# A minibinder against ribosomal protein bL9

The binder covers a surface of gammaproteobacterial ribosomal protein bL9 built from helices, loops and strand residues, where lysines and arginines mingle with polar and nonpolar side chains.

Target sequence: MKVILKESVNKLGKLGDIVNVKPGYARNCLIPQGHAVVANDASIEEFNKRKAELEKEAAQRLDVAKQLAEKLATLKLKLSVKSGEAGKLFGSVTTKDVLELFATHEVVLSKGQIRMPEEHIRYTGTHVITIKLHAEVHKDINLEIVSE

Starting binder, 70 residues in three helices: QEFPEEQKEPMEDAFLYRLEQFEKMMEGRGGPEERRRLFREYFEGLIKDFDEEEQQILRRAYNRYMEENQ

Modelled complex:
């Protein structure tokens, strides 16, 4: 299925690109969320009429995401947990724990915005997580896990 | 079957966003057990409109989502 992107989509393309995608993905995700429309002569013409407006809106969203990334870089994220010998945690740090930590710094994120390490966080120390703020803005953040 | 690799991550992210929005919409409605059942029914109903390759990818994403929420 050919679609016109109405904004940048990570790894897929940028605003105005015409791309081939799986029909299920288009019908259930891209189109309903307003990220794309089916590509035909009418929709291409409509896109061209609104292009400047769409570009302005996209630039504003990108700027907001960049500003948030800069704010995240200044945060000192520390999570106190119970640990045993050699700093080993009795469980692991979850995405929910991280969301709650960000909330205490007045940063509200969704679960899909946080990319946890493939290996679960099971030790004290500094761990890296990735925050996906925008298709073009991903920020690696240090998370310090300390023993209570 | 070859799934376009560049579409995998953005499809998963967009799909999980839909699941999260549905979960938020159901907050405060009914009991916890009823909400979990409705959530699963929502997922199963939604995934049927995808092909088999897409369903495989999205079912793994759903399982990870549920594991992280327990």

All structures and outcomes here are computed, and real binding may differ. Each mutant is compared with the parent sequence, the best design up to that point.

## P10->Q/A14->V

In the binder's first helix, P10 grazes target V9, N10 and Y25, while A14 rests on C29 and hydrogen-bonds through its backbone to Q33. What do larger side chains do?

Prediction: The mutant ranks far lower. It has no reliable placement, leaving the cause unclear.

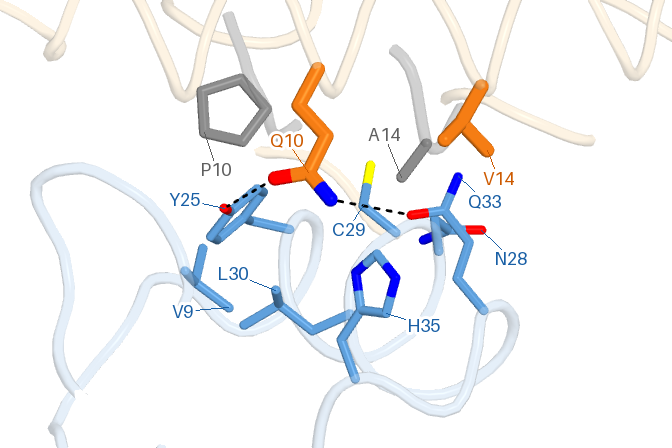
P10->Q/A14->V near target Y25, C29 and Q33, with old side chains gray, new ones orange and target residues blue. The close-ups each come from a single predicted structure, whose polar contacts are dashed; the text counts only contacts that most of the models share.

## Q7->L/P10->Q

Binder Q7 lies against target L12, V21 and Y25 and hydrogen-bonds to the N20 and K22 backbone. How does leucine fare, alongside glutamine at the lightly touching P10?

Prediction: The calculation strongly disfavors the pair. No dependable complex emerges, and leucine's side chain could not supply those hydrogen bonds.

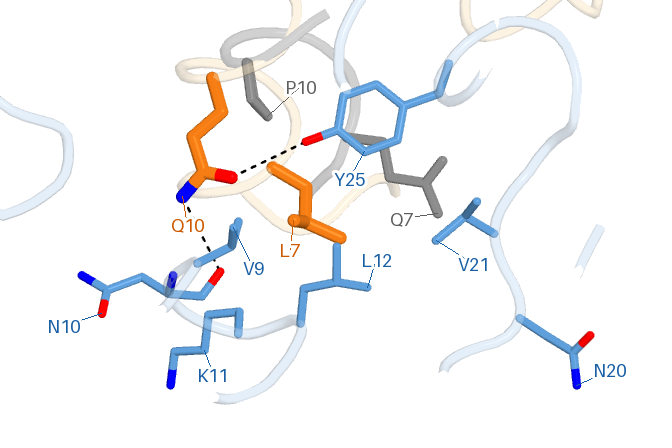
Q7->L/P10->Q near target L12, V21 and Y25.

## F3->I/E54->R

Binder F3, in the opening loop, and E54, in the third helix, both touch target K22; E54 also contacts G24 and Y25. What follows from isoleucine and a charge reversal?

Prediction: Binding is predicted to be much worse. The pose is uncertain, but arginine may repel K22.

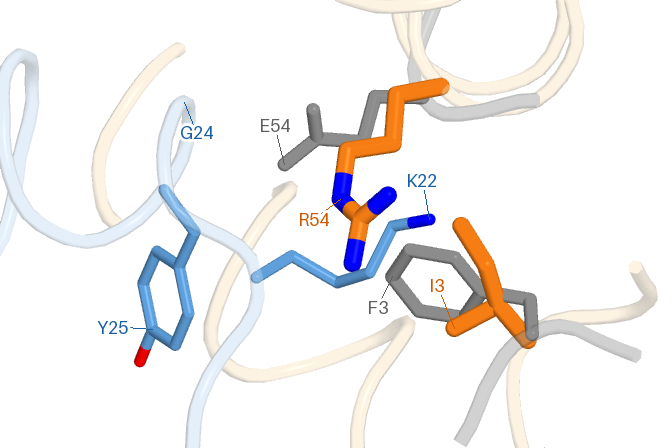
F3->I/E54->R overlaid on the parent's pose, near target K22, G24 and Y25.

## Q7->S/F50->Y

Binder Q7 reaches the target backbone, and loop residue F50 sits against target G24 and N28. What if one shortens and the other gains a hydroxyl?

Prediction: This mutant comes out far behind, without a trustworthy pose. Serine may lack the reach, or the hydroxyl may fit poorly.

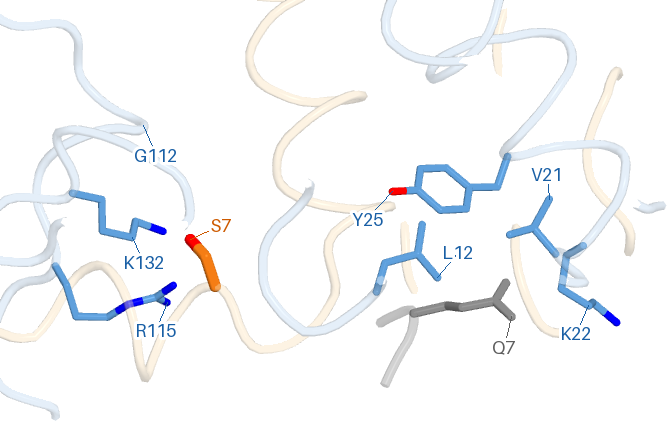
Q7->S overlaid on the parent's pose, near target L12, V21 and Y25.

## E6->D/P10->Q

Binder E6 only brushes target N10 and K11, with P10 similarly loose nearby. How much do these positions matter?

Prediction: The replacements are predicted to destabilize the complex greatly, leaving its arrangement unresolved. P10->Q recurs in three such mutants, making it suspect, though it is never tested alone.

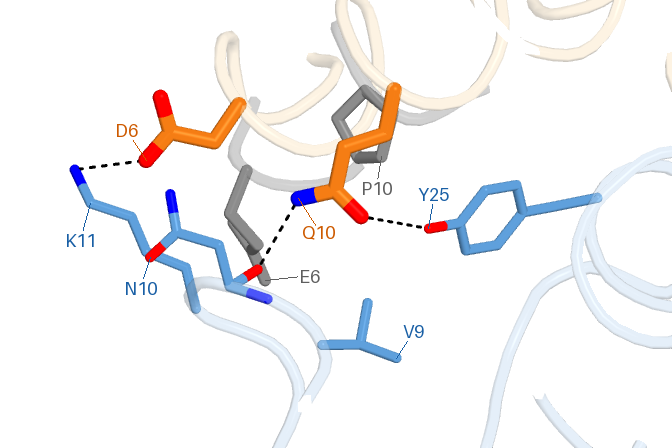
E6->D/P10->Q near target V9, N10, K11 and Y25.

## E6->W/E20->Q

Binder E6 is peripheral, while E20, in the same helix, touches target S110 and hydrogen-bonds to the K111 backbone. What happens when both lose their charge?

Prediction: The mutant ranks much lower and cannot be placed reliably. Removing acids may weaken attraction to this basic surface.

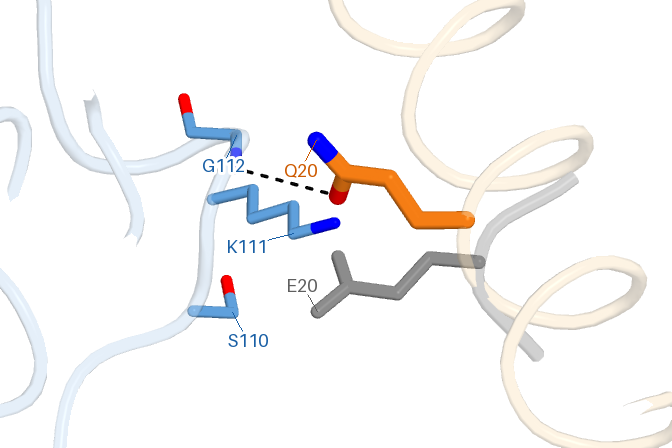
E20->Q near target S110, K111 and G112.

## A14->V/L16->D

Binder A14 contacts target C29 and Q33, while L16 has no lasting partner. What do valine and aspartate bring?

Prediction: The mutant is predicted to bind better and becomes the parent sequence. V14 meets target Y25 and C29, and D16 touches G112 and forms a salt bridge with R115. The binder shifts: its F3 and P4 leave target K22, while its P10 settles on Y25 and its Y17 on C29 and P32. Added packing and charge pairing probably help, though their shares are unknown.

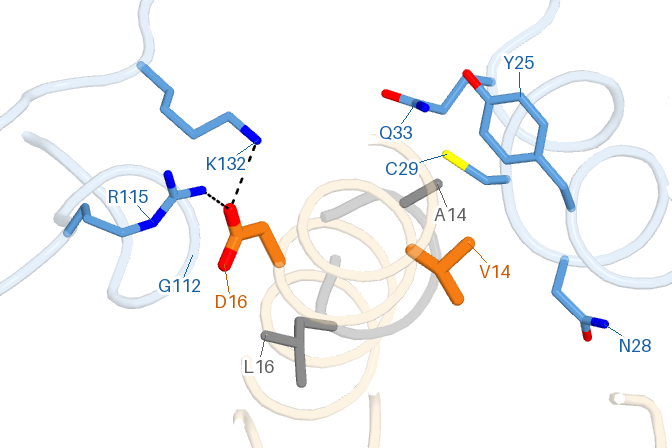
A14->V/L16->D near target Y25, C29, G112 and R115.

## E9->Y/N69->T

Binder E9 hydrogen-bonds to target N10 and pairs with K11; N69, in the closing loop, hydrogen-bonds to T95. Can tyrosine and threonine stand in?

Prediction: They fall far behind. Y9 merely skims target N10 and H138, and T69 has no steady partner, so lost polar contacts are a likely cause.

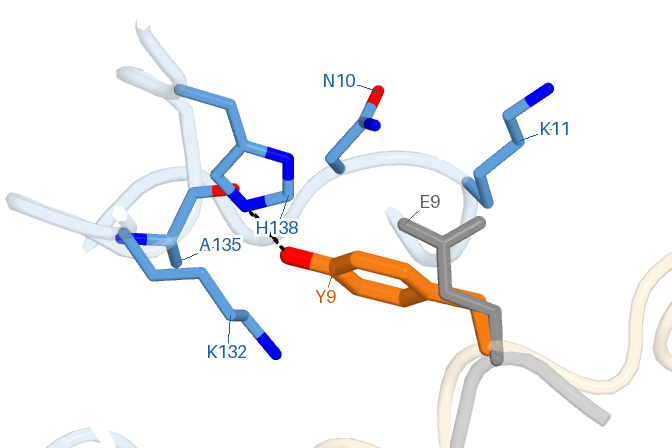
E9->Y near target N10, K11 and H138.

## E23->N/Y65->E

Binder E23 forms a salt bridge with target K111, which Y65, in the third helix, touches and hydrogen-bonds to. What if the acid changes helices?

Prediction: The ranking is essentially unchanged, and the parent sequence stays. N23 disengages while E65 pairs with K111, so one bridge seems to substitute for the other.

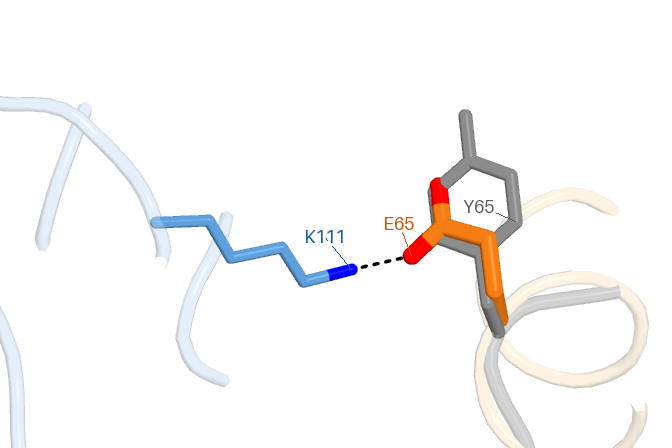
Y65->E near target K111, with the old binder overlaid on the new pose.

## D51->N/E54->D

Binder loop residue D51 pairs with target K22, which E54 also touches. What comes of neutralizing one and shortening the other?

Prediction: The calculation heavily disfavors this. N51 lets go and D54 takes over the bridge, but binder E9 loses target N10 and K11. That distant loss may matter more than the local exchange.

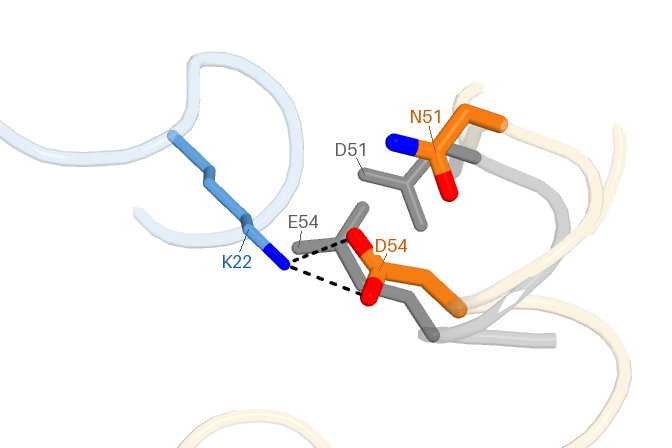
D51->N/E54->D beside target K22.

## E20->D/E54->R

Binder E20 rests on target S110, and E54 on K22. How do a shorter acid and a positive charge combine?

Prediction: The mutant is predicted to bind worse. D20 hydrogen-bonds to target S110 and the K111 and G112 backbone, but R54 crowds K22 with like charge and binder D51 loses its bridge there. Repulsion plausibly outweighs the new bonds.

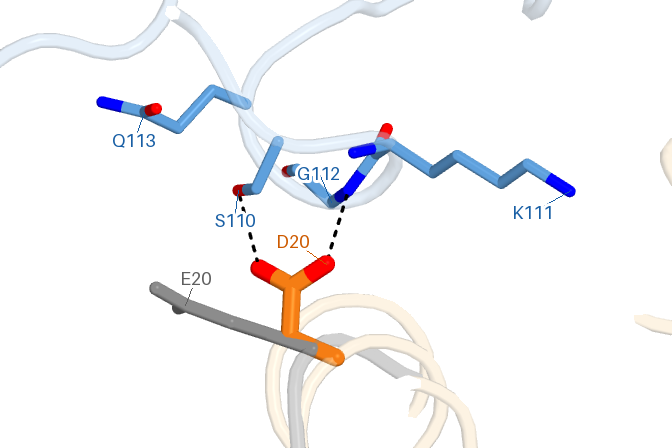
E20->D near target S110, K111 and G112.

## D16->I/D49->N

Binder D16 pairs with target R115; D49, in the second helix, pairs with R27 and hydrogen-bonds to N28. What do neutral residues do here?

Prediction: They rank far lower, with no credible pose. Neither can form a salt bridge with arginine, which may explain the drop.

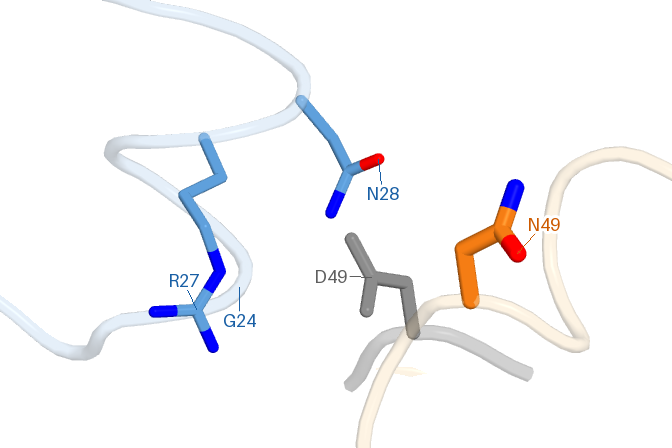
D49->N near target G24, R27 and N28.

## E20->T/N69->H

Binder E20 touches target S110, and N69 hydrogen-bonds to T95. How do threonine and histidine compare?

Prediction: The mutant comes out about level and is not kept. T20 hydrogen-bonds to target S110 and the G112 backbone, H69 leans on T95, and binder E68 gains a bond to T95. These contacts may offset what is lost.

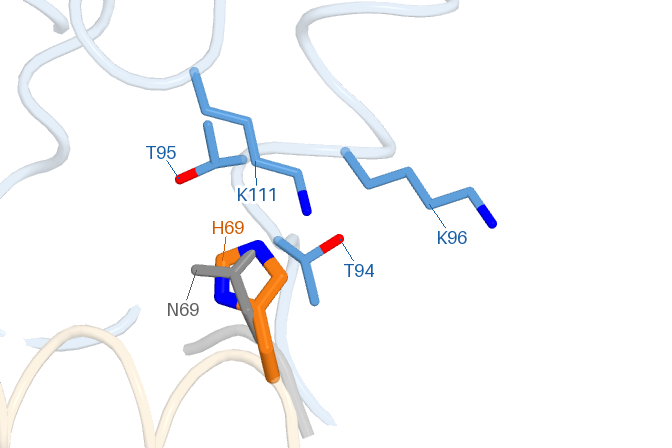
N69->H near target T94, T95 and K96.

## Y17->F/E20->D

Binder Y17 lies on target C29, P32 and Q33, a helical turn from E20 on S110. What if both are trimmed?

Prediction: The calculation strongly favors this mutant, the new parent sequence. F17 adds target N28 to its contacts, and D20 hydrogen-bonds to S110 and the K111 and G112 backbone. Binder D13 gains a bridge to R115 and E68 engages T94 and T95, though E9 loses N10. Dropping the hydroxyl may seat the ring better while the shorter acid fits the backbone turn; neither effect is isolated.

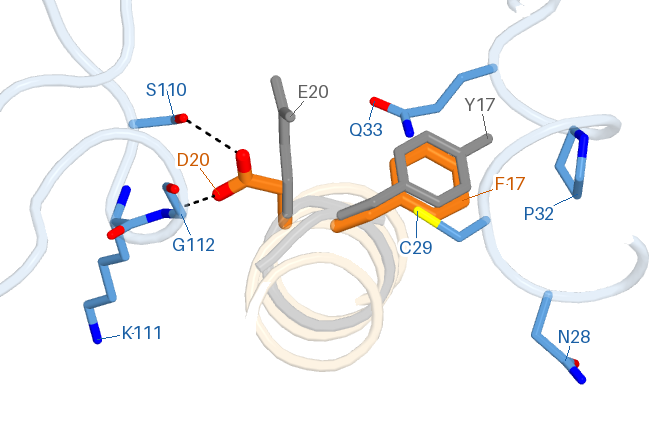
Y17->F/E20->D near target N28, C29, P32, S110 and G112.

## D13->V/D16->P

Binder D13 and D16 each pair with target R115 and K132. How do valine and proline fare?

Prediction: Much weaker binding is expected, and no convincing pose remains. Both charges vanish, and proline may also distort the helix.

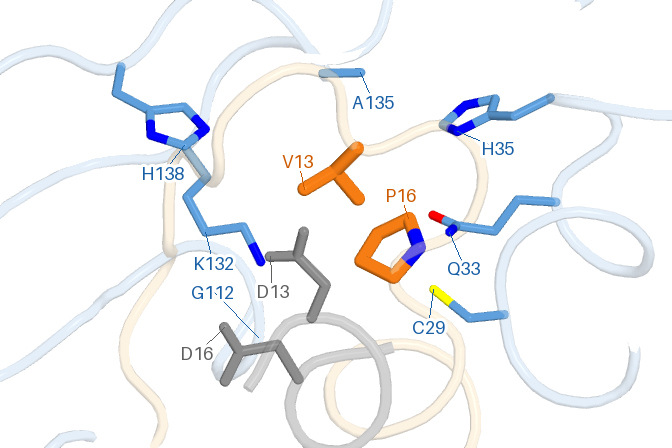
D13->V/D16->P overlaid on the parent's pose, near target G112 and K132.

## D20->E/A61->L

Binder D20 hydrogen-bonds to target S110, K111 and G112; A61, in the third helix, has no steady target partner. What does lengthening both do?

Prediction: The mutant ranks far lower. E20 keeps S110 but loses the backbone bonds, L61 finds no partner, and binder M11, D13 and F17 each lose contact with part of the target. This supports a short residue at 20, although leucine could contribute.

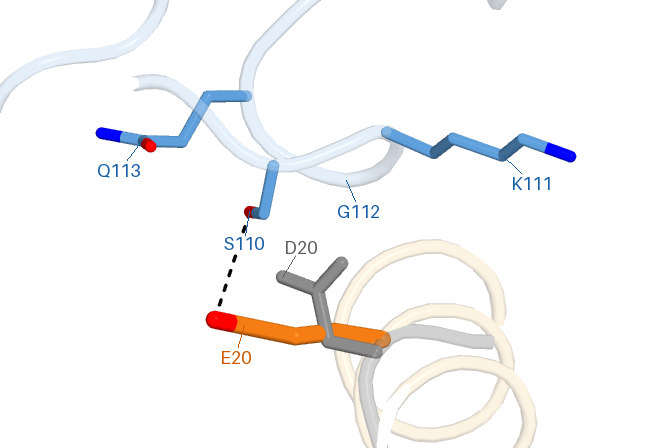
D20->E near target S110, K111 and G112.

## P10->Y/E68->F

Binder P10 touches target Y25; E68, ending the third helix, contacts T94 and M116 and hydrogen-bonds to T95. What do aromatic rings offer?

Prediction: There is little change, so the parent sequence stands. Y10 contacts target K11, L12 and Y25 and hydrogen-bonds to the K11 backbone; F68 meets M116, P117, H120 and I121. Extra packing may balance the lost bonds to T95 and from binder D20 to K111.

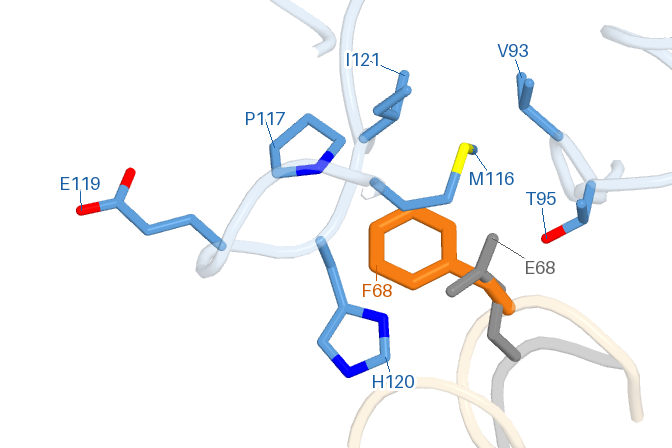
E68->F near target M116, P117, H120 and I121.

## E9->Y/E68->L

Binder E9 pairs with target K11, and E68 hydrogen-bonds to T95. What happens with tyrosine and leucine?

Prediction: The pair is predicted to destabilize the complex substantially. Y9 touches K11 without a salt bridge, L68 meets target M116 and H120, and binder R18 loses its bond to N28. Both E9->Y mutants fare poorly, hinting that this charge matters.

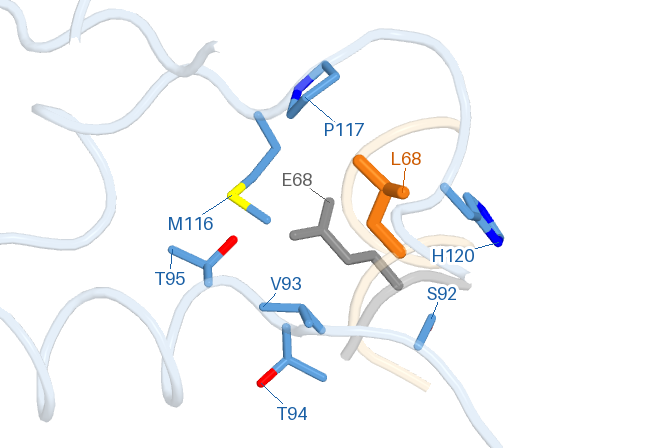
E68->L near target T95, M116 and H120.

## What the predictions favor

The best design carries A14->V/L16->D/Y17->F/E20->D and ranks far above the start, with a confidently modelled interface.

Final sequence: QEFPEEQKEPMEDVFDFRLDQFEKMMEGRGGPEERRRLFREYFEGLIKDFDEEEQQILRRAYNRYMEENQ

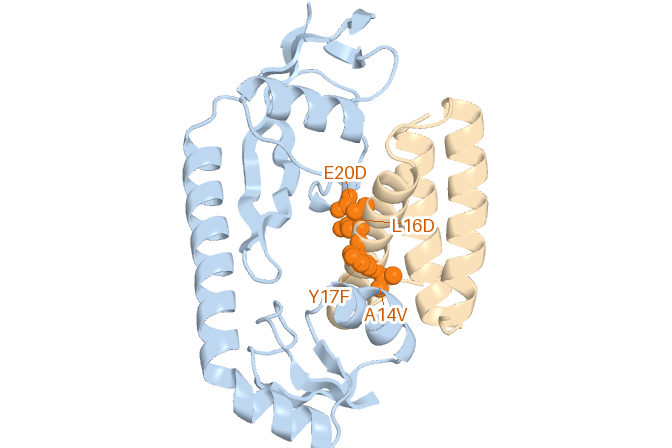
The final complex, with the target pale blue, the binder pale orange and side chains changed from the start as orange spheres.

The predictions favor a first helix that combines nonpolar packing with well-placed acids. Binder V14 and F17 cover the target patch from Y25 to Q33. Acids at binder 9, 13 and 16 meet target K11, R115 and K132, while a short aspartate at 20 hydrogen-bonds along target S110 to G112.

Beyond that helix, binder D49 and D51 pair with target R27 and K22, and F50 covers G24 and N28. Target K111 appears to accept an acid from either binder 23 or 65, and rings at binder 10 and 68 are tolerated together.

The calculations discourage neutralizing the acids that face target K11, R27, R115 and K132, placing arginine at binder 54 beside target K22, and using glutamine at binder 10. Because every mutant carries two replacements, these single-position preferences remain inferences.